Side-chain swaps in an antibody Fv against a Bacillota DUF739 protein

The target is a DUF739 domain-containing protein from Bacillota: MQIAKIKGRMTELGIKQKDVAKAWNCAEPTENQKLNGVRPIDLEEADILAMLLKFSKMEYYLFFDKEIA

The starting antibody Fv is: VH: EVQLVQSGAEVKKPGESLKISCKGSGYSFTSYFAGWVRQMPGKGLEWMGDIIPSSGIIYYSEKFKVQVTISADKSISTAYLQWSSLKASDTAMYYCARVNYRLLNPIDYWGQGTLVTVSS VL: DIVMTQTPLSLSVTPGQPASISCRSSQSLVDSDGRTALHWYLQKPGQSPQLLIYEASNRDEGVPDRFSGSGSGTDFTLKISRVEAEDVGVYYCMQAFGNTSTFGQGTKVEIK

Predicted structure:
């Protein structure tokens, strides 16, 4: 997951970490761990995040473990 | 081995409904998008839309958005394309597509095609 | 809507000679990471299409190295260094930028 780009989109849309925690139906400390890569996310959580942050179809690769060289 | 197997050819009359299917095998169905492409007789390829099977989110071509419904049943690894009321202009070959979002959404595997003929 | 324009629409080539197909988009296909959402396909006579090139320049698995893709921004080229009889068919570029995809009109390649 490309965390910096995901958090950048949150800032751009005015979406707070509490909004993500609500969408995932989890506690805010758990959301913070997932959004910082301490806990993994599953496919359902990635889909929810894409809908919340209005990621385009083209941007869907951002949720996968592709490292920037 | 990746395979996309589509339902058989259809001969229909204008005004009839139709639902065609595409079953994916040899890969994790929810790890890819599924899509539909139209090819009218003697014409080029037209993208109709893609679906994300894990979430059910659908991206339609503006041309087809009100003409067809795209759906998927991830429990049986199957994508669908359906019409509520066929027109003669819907006569075409319809390909299902596996779309690889890790590569910026090329269609990396295609079904064999389903020929739909709509005539009075 | 992104318009995709291919030239030529038809190409007749002597076997063993090079071929070049142009594809132009109405807007840039480059994303914020510098990746290009342009792909090329071949549809051989009587067959389903097949992927040749993804992200402008990457050959799909099993595609011969006589096929190469290049280009930037809005102008893209598919080259076949030596056309063989099995290369006959219709070549399509496709944009996949944003939420939509659009094919070019196709370029029919035939042997003369």
């Amino acid at each position: 997951m490309q965390i910096a780009k995901i958090k950048g989109r949150m800032t751009e849309l005015g979406i707070k970490q509490k909004d993500v925690a609500k969408a995932w139906n989890c506690a805010e400390p758990t959301e913070n761990q997932k959004l910082n890569g301490v806990r993994p996310i599953d496919l359902e959580e990635a889909d929810i995040l894409a809908m919340l942050l209005k990621f385009s179809k083209m941007e869907y690769y951002l949720f996968f473990d592709k490292e920037i060289a | 081995e990746v395979q996309l197997v589509q339902s058989g050819a259809e001969v229909k009359k204008p005004g009839e409904s139709l639902k065609i299917s595409c079953k994916g095998s040899g890969y994790s169905f929810t790890s890819y998008f599924a899509g539909w492409v139209r090819q009218m007789p003697g014409k080029g390829l037209e993208w109709m839309g893609d679906i994300i099977p894990s979430s059910g989110i659908i991206y339609y071509s503006e041309k087809f958005k009100v003409q067809v419904t795209i759906s998927a049943d991830k429990s049986i690894s199957t994508a669908y394309l359906q019409w509520s009321s066929l027109k003669a202009s819907d006569t075409a070959m319809y390909y299902c597509a596996r779309v690889n979002y890790r590569l910026l959404n090329p269609i990396d595997y295609w079904g064999q095609g389903t020929l739909v003929t709509v005539s009075s | 809507d992104i318009v995709m324009t291919q030239t030529p629409l038809s190409l007749s080539v002597t076997p063993g000679q090079p071929a070049s197909i142009s594809c132009r988009s109405s807007q840039s296909l480059v994303d914020s990471d510098g990746r290009t959402a342009l792909h090329w396909y071949l549809q051989k006579p009587g067959q389903s299409p097949q992927l040749l090139i993804y992200e402008a320049s990457n050959r799909d698995e099993g595609v011969p190295d006589r096929f190469s893709g290049s280009g930037s921004g809005t102008d893209f080229t598919l080259k076949i260094s030596r056309v063989e009889a099995e290369d006959v068919g219709v070549y399509y570029c496709m944009q996949a930028f944003g939420n939509t995809s659009t094919f070019g009109q196709g370029t029919k390649v035939e042997i003369k």

The site is largely helical. Target Lys57 and Tyr60 face mainly the heavy-chain loops, Met58 and Tyr61 mainly the light-chain loops, and Asp47 lies beside CDR-H2. Numbering is sequential along each chain. All complexes here are modelled, so the contacts and outcomes are predictions, not measurements. Each design is built on and compared with the best so far, called the reference, which is initially the starting Fv.

The light-chain A96V form is predicted to perform on a par with the reference. Alanine and valine both only graze target Met58 from this CDR-L3 position. Heavy-chain Leu104 picks up contact with that methionine, to no evident benefit, and the swap is dropped.

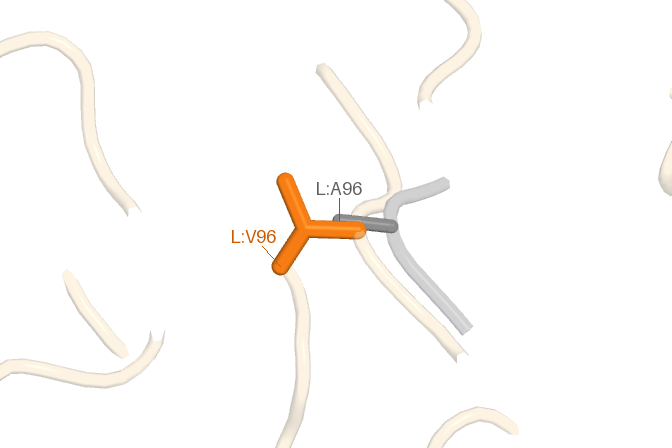
Light-chain A96V is shown with the old side chain gray and the new orange; target residues, blue in close-ups, are too distant to appear here. In every panel, a dashed line is a polar contact in that particular model; the description keeps to bonds found in a majority of the models.

The heavy-chain F33W variant is a weaker predicted binder than the reference. In CDR-H1, either ring rests against target Lys57 and Tyr60. The bulkier indole may fit less comfortably, but the contacts do not explain the loss.

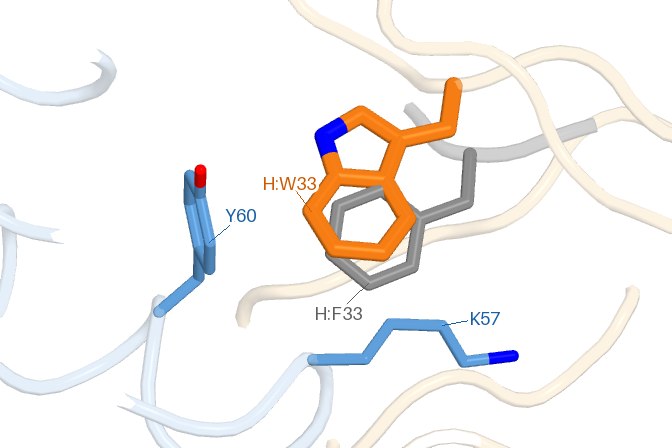
Heavy-chain F33W is shown with target Lys57 and Tyr60.

What heavy-chain N105G produces is weaker predicted binding. This CDR-H3 asparagine lies against target Lys57 and hydrogen-bonds to its backbone, while glycine makes no lasting contact. A new contact between heavy-chain Ile52 and target Leu43 apparently cannot replace that anchor.

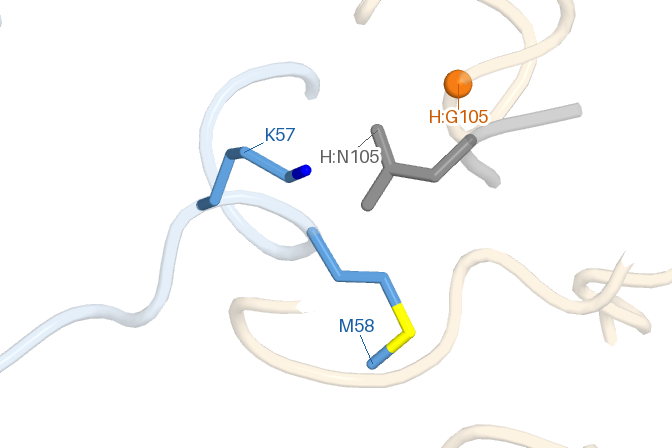
Heavy-chain N105G is shown with target Lys57 and Met58.

The light-chain F97L form is expected to perform worse than the reference. Leucine still meets target Met58 from CDR-L3, so the difference may be the quality of the contact: methionine often sits favorably against an aromatic face, which leucine lacks.

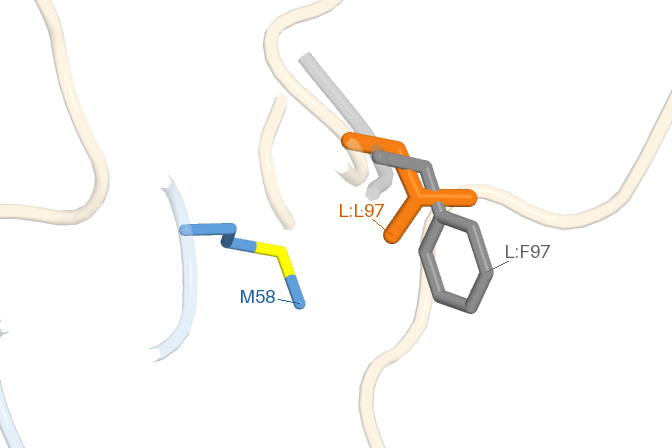
Light-chain F97L is shown with target Met58.

The light-chain N99D variant is computed to be an equivalent binder. Aspartate keeps this CDR-L3 position's contact with target Ser56 and its hydrogen bond to the Lys57 backbone. Its own backbone also bonds to that lysine, without a clear gain, so the reference stays.

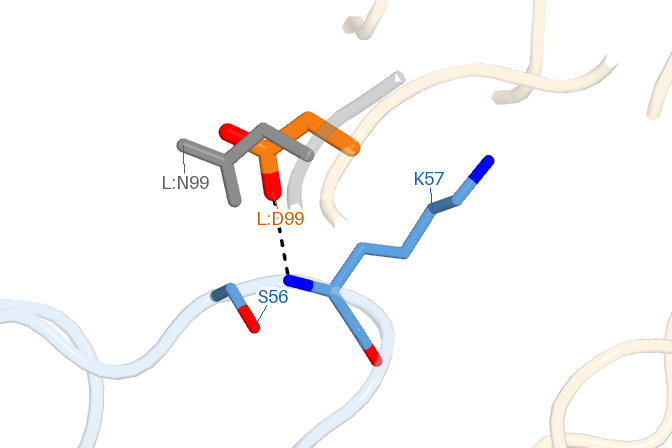
Light-chain N99D is shown with target Ser56 and Lys57.

Light-chain D33I + G98H leaves predicted binding about unaltered. In CDR-L1, Asp33 has a salt bridge to target Lys5 and a hydrogen bond to target Tyr61, and isoleucine replaces both with packing, which may compensate. Light-chain His98 retains glycine's bond to target Met58, a backbone-to-backbone link that needs no particular side chain. Neither swap is kept.

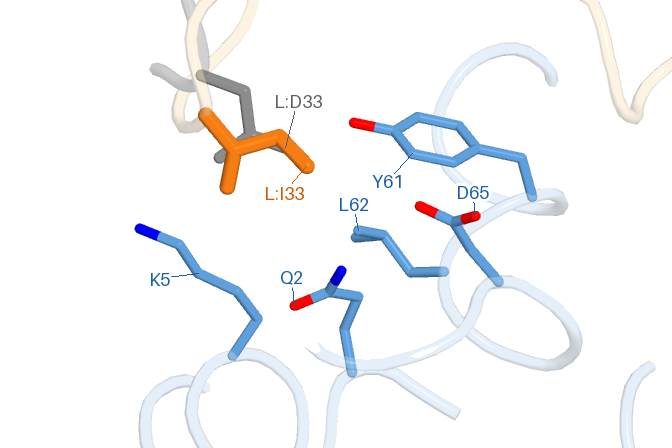
Light-chain D33I is shown with target Gln2, Lys5, Tyr61, Leu62 and Asp65.

The heavy-chain F33Y + light-chain S32Y form is predicted to perform worse than the reference. Heavy-chain Tyr33 keeps the ring contacts and adds a hydrogen bond to the target Lys57 backbone. Light-chain Tyr32 lies against target Lys5 and Leu62, where serine hardly reached Lys5. The added contacts do not explain the decline, and neither swap can be singled out.

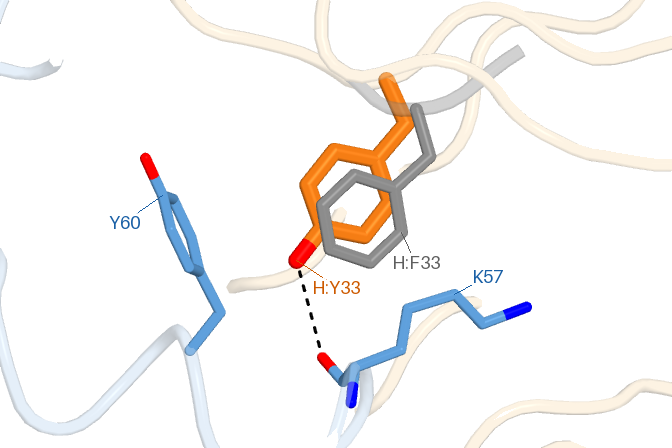
Heavy-chain F33Y is shown with target Lys57 and Tyr60.

The heavy-chain F33Y + heavy-chain R102K + light-chain F97Y variant is a weaker modelled binder. Heavy-chain Tyr33 again bonds to the target Lys57 backbone but now loses target Tyr60. In CDR-H3, Lys102 gives up arginine's contact with target Phe64, while light-chain Tyr97 stays on target Met58. Reduced contact with two target aromatics is a plausible cause.

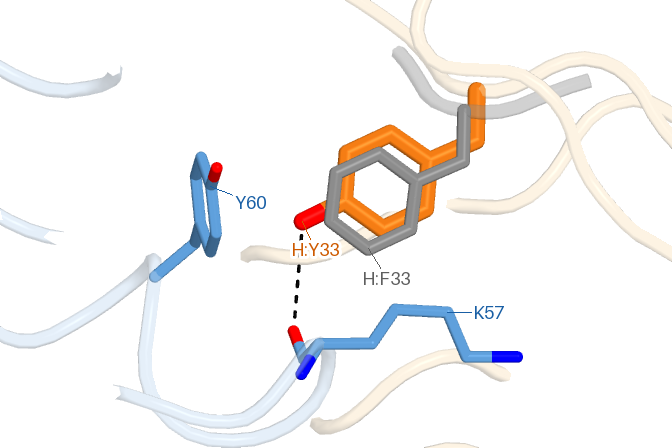
Heavy-chain F33Y is shown beside target Lys57 and Tyr60.

What light-chain F97Y produces alone is essentially unaltered predicted binding, so the reference stands. Tyrosine covers target Met58 as phenylalanine does. Given the loss with leucine, this suggests a preference for a ring, and it points to the heavy-chain swaps as the previous design's likelier problem.

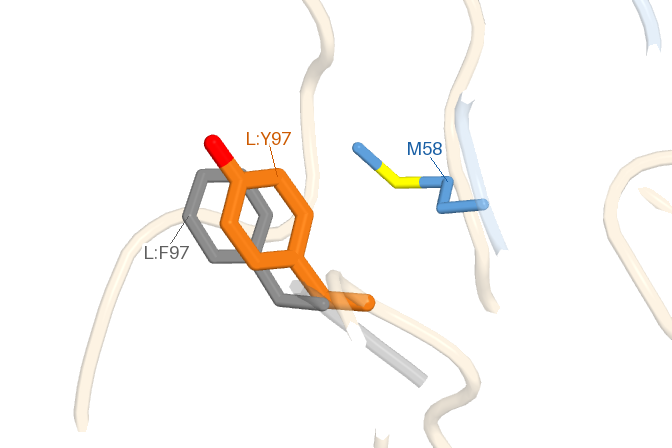
Light-chain F97Y is shown with target Met58.

The heavy-chain I57V + heavy-chain R102W + light-chain G98Y form is expected to perform on a par with the reference. Heavy-chain Trp102 extends from target Phe64 across Asp65, Lys66 and Glu67. Light-chain Tyr98 keeps its backbone bond and adds packing against target Ser56 and Met58. The shorter Val57 in CDR-H2, however, nearly loses target Met51. Gains and losses may cancel, and nothing is carried forward.

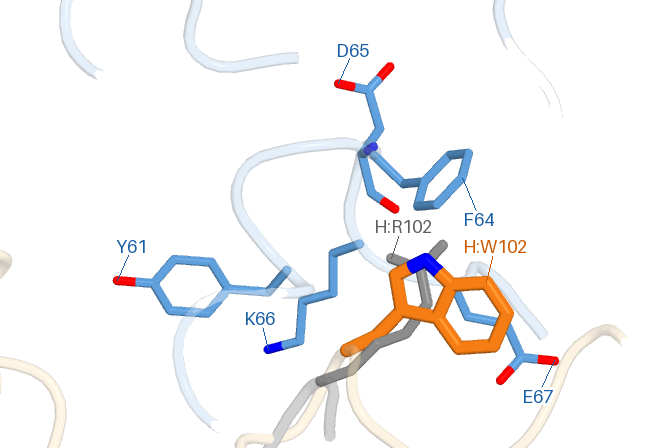
Heavy-chain R102W is shown with target Tyr61 and Phe64 through Glu67.

The heavy-chain Y59N + heavy-chain Y101V + light-chain N99H variant is a weaker predicted binder. Heavy-chain Asn59 scarcely reaches target Lys57, which the tyrosine lay against, and heavy-chain Val101 trades target Tyr60 and Phe64 for Leu43. Light-chain His99 loses the bond to the target Lys57 backbone, and the bond from light-chain Gly98 to target Met58 also goes. Any of these losses could contribute.

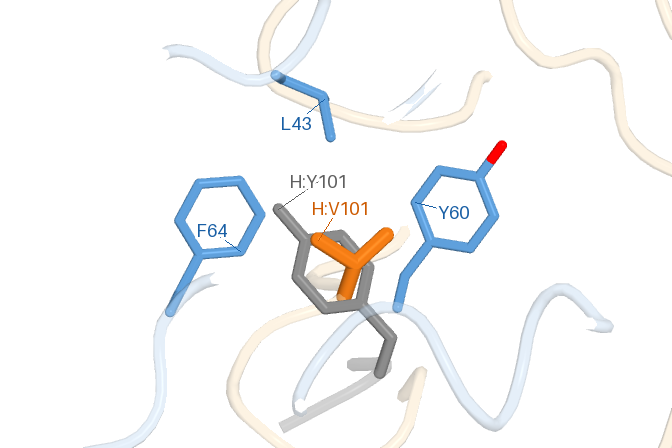
Heavy-chain Y101V is shown with target Leu43, Tyr60 and Phe64.

Heavy-chain S55Y + light-chain F97I produces far weaker predicted binding. In the reference, Ser55 of CDR-H2 sits against target Asp47 and bonds to it through its backbone, while light-chain Phe97 covers target Met58. The variant cannot be placed reliably, so its contacts are unknown. Losing the ring at 97 may contribute, as it seems to with leucine.

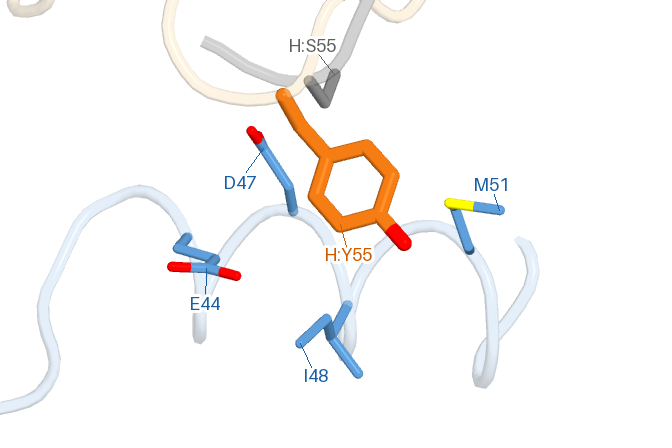
Heavy-chain S55Y is shown with target Glu44, Asp47, Ile48 and Met51.

The heavy-chain D50W + heavy-chain N105D + light-chain R35L form is computed to perform far worse than the reference. It removes the salt bridge from heavy-chain Asp50 to target Lys57, changes the amide that bonds to that lysine's backbone, and replaces an arginine lying against target Tyr61. No dependable complex emerges, so disruption around the lysine is only an inference.

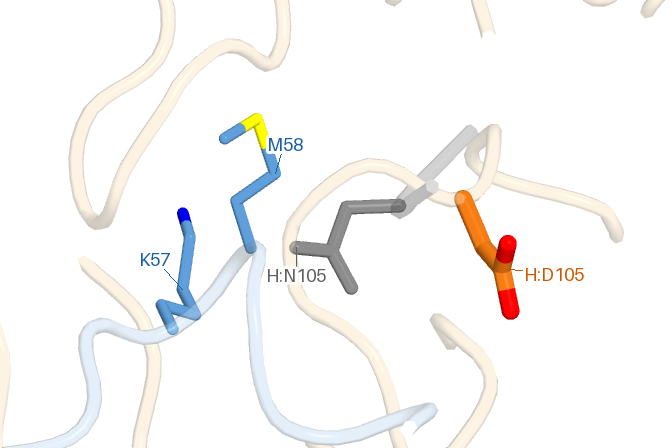
Heavy-chain N105D is laid onto the reference pose, with target Lys57 and Met58.

The light-chain A96F + G98D variant is a weaker modelled binder. Light-chain Phe96 now reaches target Lys57, and light-chain Asp98 bonds to target Ser56 while keeping the backbone link to Met58. Crowding or the cost of burying a carboxylate could be responsible, though the contacts themselves show no cause.

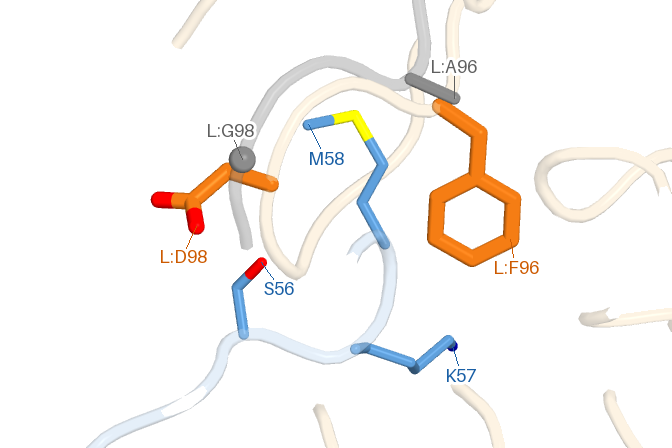
Light-chain A96F + G98D is shown with target Ser56, Lys57 and Met58.

What heavy-chain Y59V + heavy-chain R102Y + light-chain D33A produces is far weaker predicted binding. The replaced residues touch three parts of the target: Lys57, Phe64, and the Lys5 and Tyr61 pair, respectively. With no trustworthy structure for the variant, the loss cannot be divided among them.

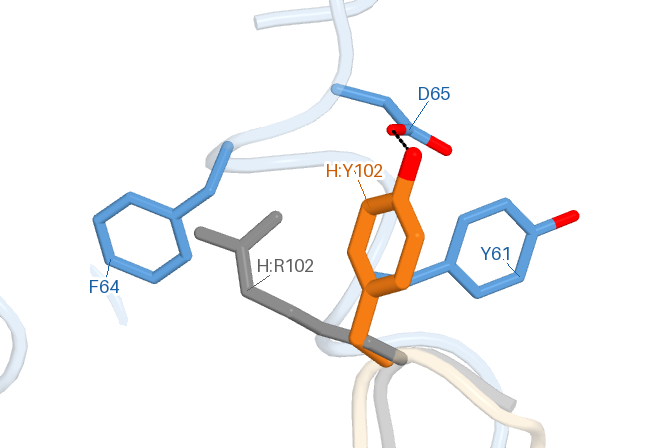
Heavy-chain R102Y is shown with target Tyr61, Phe64 and Asp65.

The heavy-chain S54T + heavy-chain Y101F + light-chain F97Y form is predicted to perform better than the reference. Thr54 in CDR-H2 keeps serine's hydrogen bond to target Asp47 and, with an extra methyl, reaches target Leu43 and Glu44. Heavy-chain Phe101 holds target Tyr60 and Phe64 and adds Leu43, while light-chain Tyr97 remains on target Met58. Elsewhere, light-chain Asp33 gains a bond to target Gln2, and heavy-chain Arg102 slips off target Phe64. Since F97Y alone is neutral, better burial of target Leu43 is a reasonable explanation, though neither heavy-chain swap is isolated. All three enter the new reference.

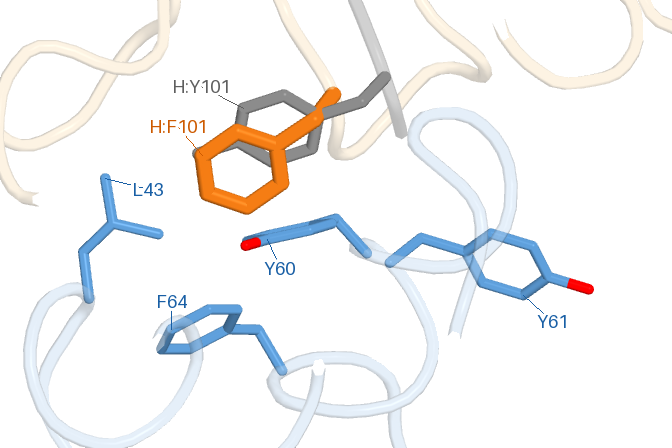
Heavy-chain Y101F is shown with target Leu43, Tyr60, Tyr61 and Phe64.

The heavy-chain I57T + R102Y variant, set against this reference, is a stronger predicted binder. Where arginine only brushed target Tyr61 and Asp65, heavy-chain Tyr102 lies along target Phe64, Lys66 and Glu67. Heavy-chain Thr57 largely gives up target Met51. Nearby, heavy-chain Phe33 and Ile52 gain target Leu43, and Ile52 also meets target Asp47. The wider packing may outweigh the loss of two hydrogen bonds to target Asp47 and one to Lys57. Both swaps are kept, although R102Y also appeared in a far weaker triple, which shows how little a combination says about one member.

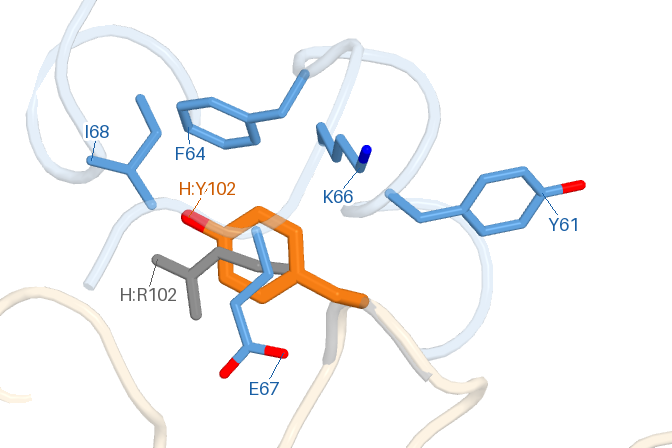
Heavy-chain R102Y is shown with target Tyr61, Phe64, Lys66, Glu67 and Ile68.

What heavy-chain S55R produces is tighter predicted binding. Serine touches and hydrogen-bonds to target Asp47 alone. Arginine forms a salt bridge with it and stretches along target Glu44 and Ile48, while heavy-chain Thr57 settles against target Met51. A long, positive side chain probably suits this acidic helix face, and the swap is kept.

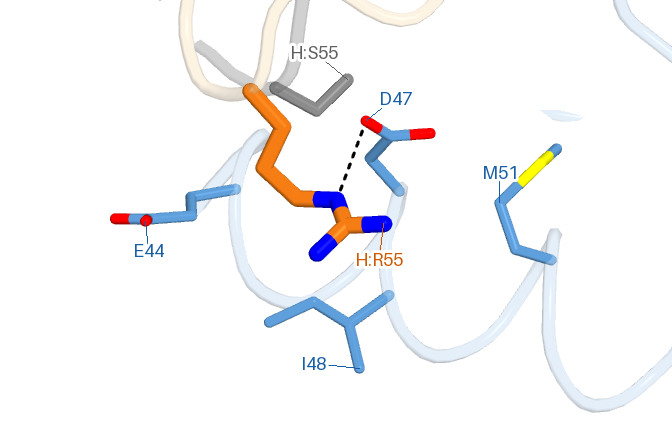
Heavy-chain S55R is shown with target Glu44, Asp47, Ile48 and Met51.

The best design overall carries heavy-chain S54T + S55R + I57T + Y101F + R102Y and light-chain F97Y, and is predicted to bind far better than the starting Fv: VH: EVQLVQSGAEVKKPGESLKISCKGSGYSFTSYFAGWVRQMPGKGLEWMGDIIPTRGTIYYSEKFKVQVTISADKSISTAYLQWSSLKASDTAMYYCARVNFYLLNPIDYWGQGTLVTVSS VL: DIVMTQTPLSLSVTPGQPASISCRSSQSLVDSDGRTALHWYLQKPGQSPQLLIYEASNRDEGVPDRFSGSGSGTDFTLKISRVEAEDVGVYYCMQAYGNTSTFGQGTKVEIK

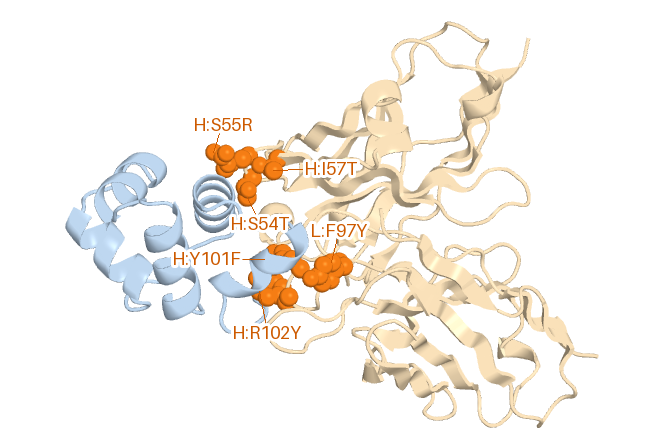
The final complex is shown with the target pale blue, the binder pale orange and the changed side chains as orange spheres.

The predictions favor a binder that preserves its hold on target Lys57 and Met58. That means an acid at heavy-chain 50, asparagine at heavy-chain 105, phenylalanine at heavy-chain 33, phenylalanine or tyrosine at light-chain 97, and intact hydrogen bonds from light-chain 98 and 99 to the target backbone. Around that core, they favor arginine at heavy-chain 55 facing target Asp47. On evidence from combined swaps only, they also favor heavy-chain Thr54 and Phe101 against target Leu43, heavy-chain Tyr102 along target Phe64, Lys66 and Glu67 together with heavy-chain Thr57, and keeping heavy-chain Tyr59. They argue against enlarging heavy-chain 33, putting an aliphatic residue at light-chain 97, or stripping the partners of target Lys57. Extra bulk at light-chain 96 and 98 brings no predicted gain in these designs, even when it adds contacts.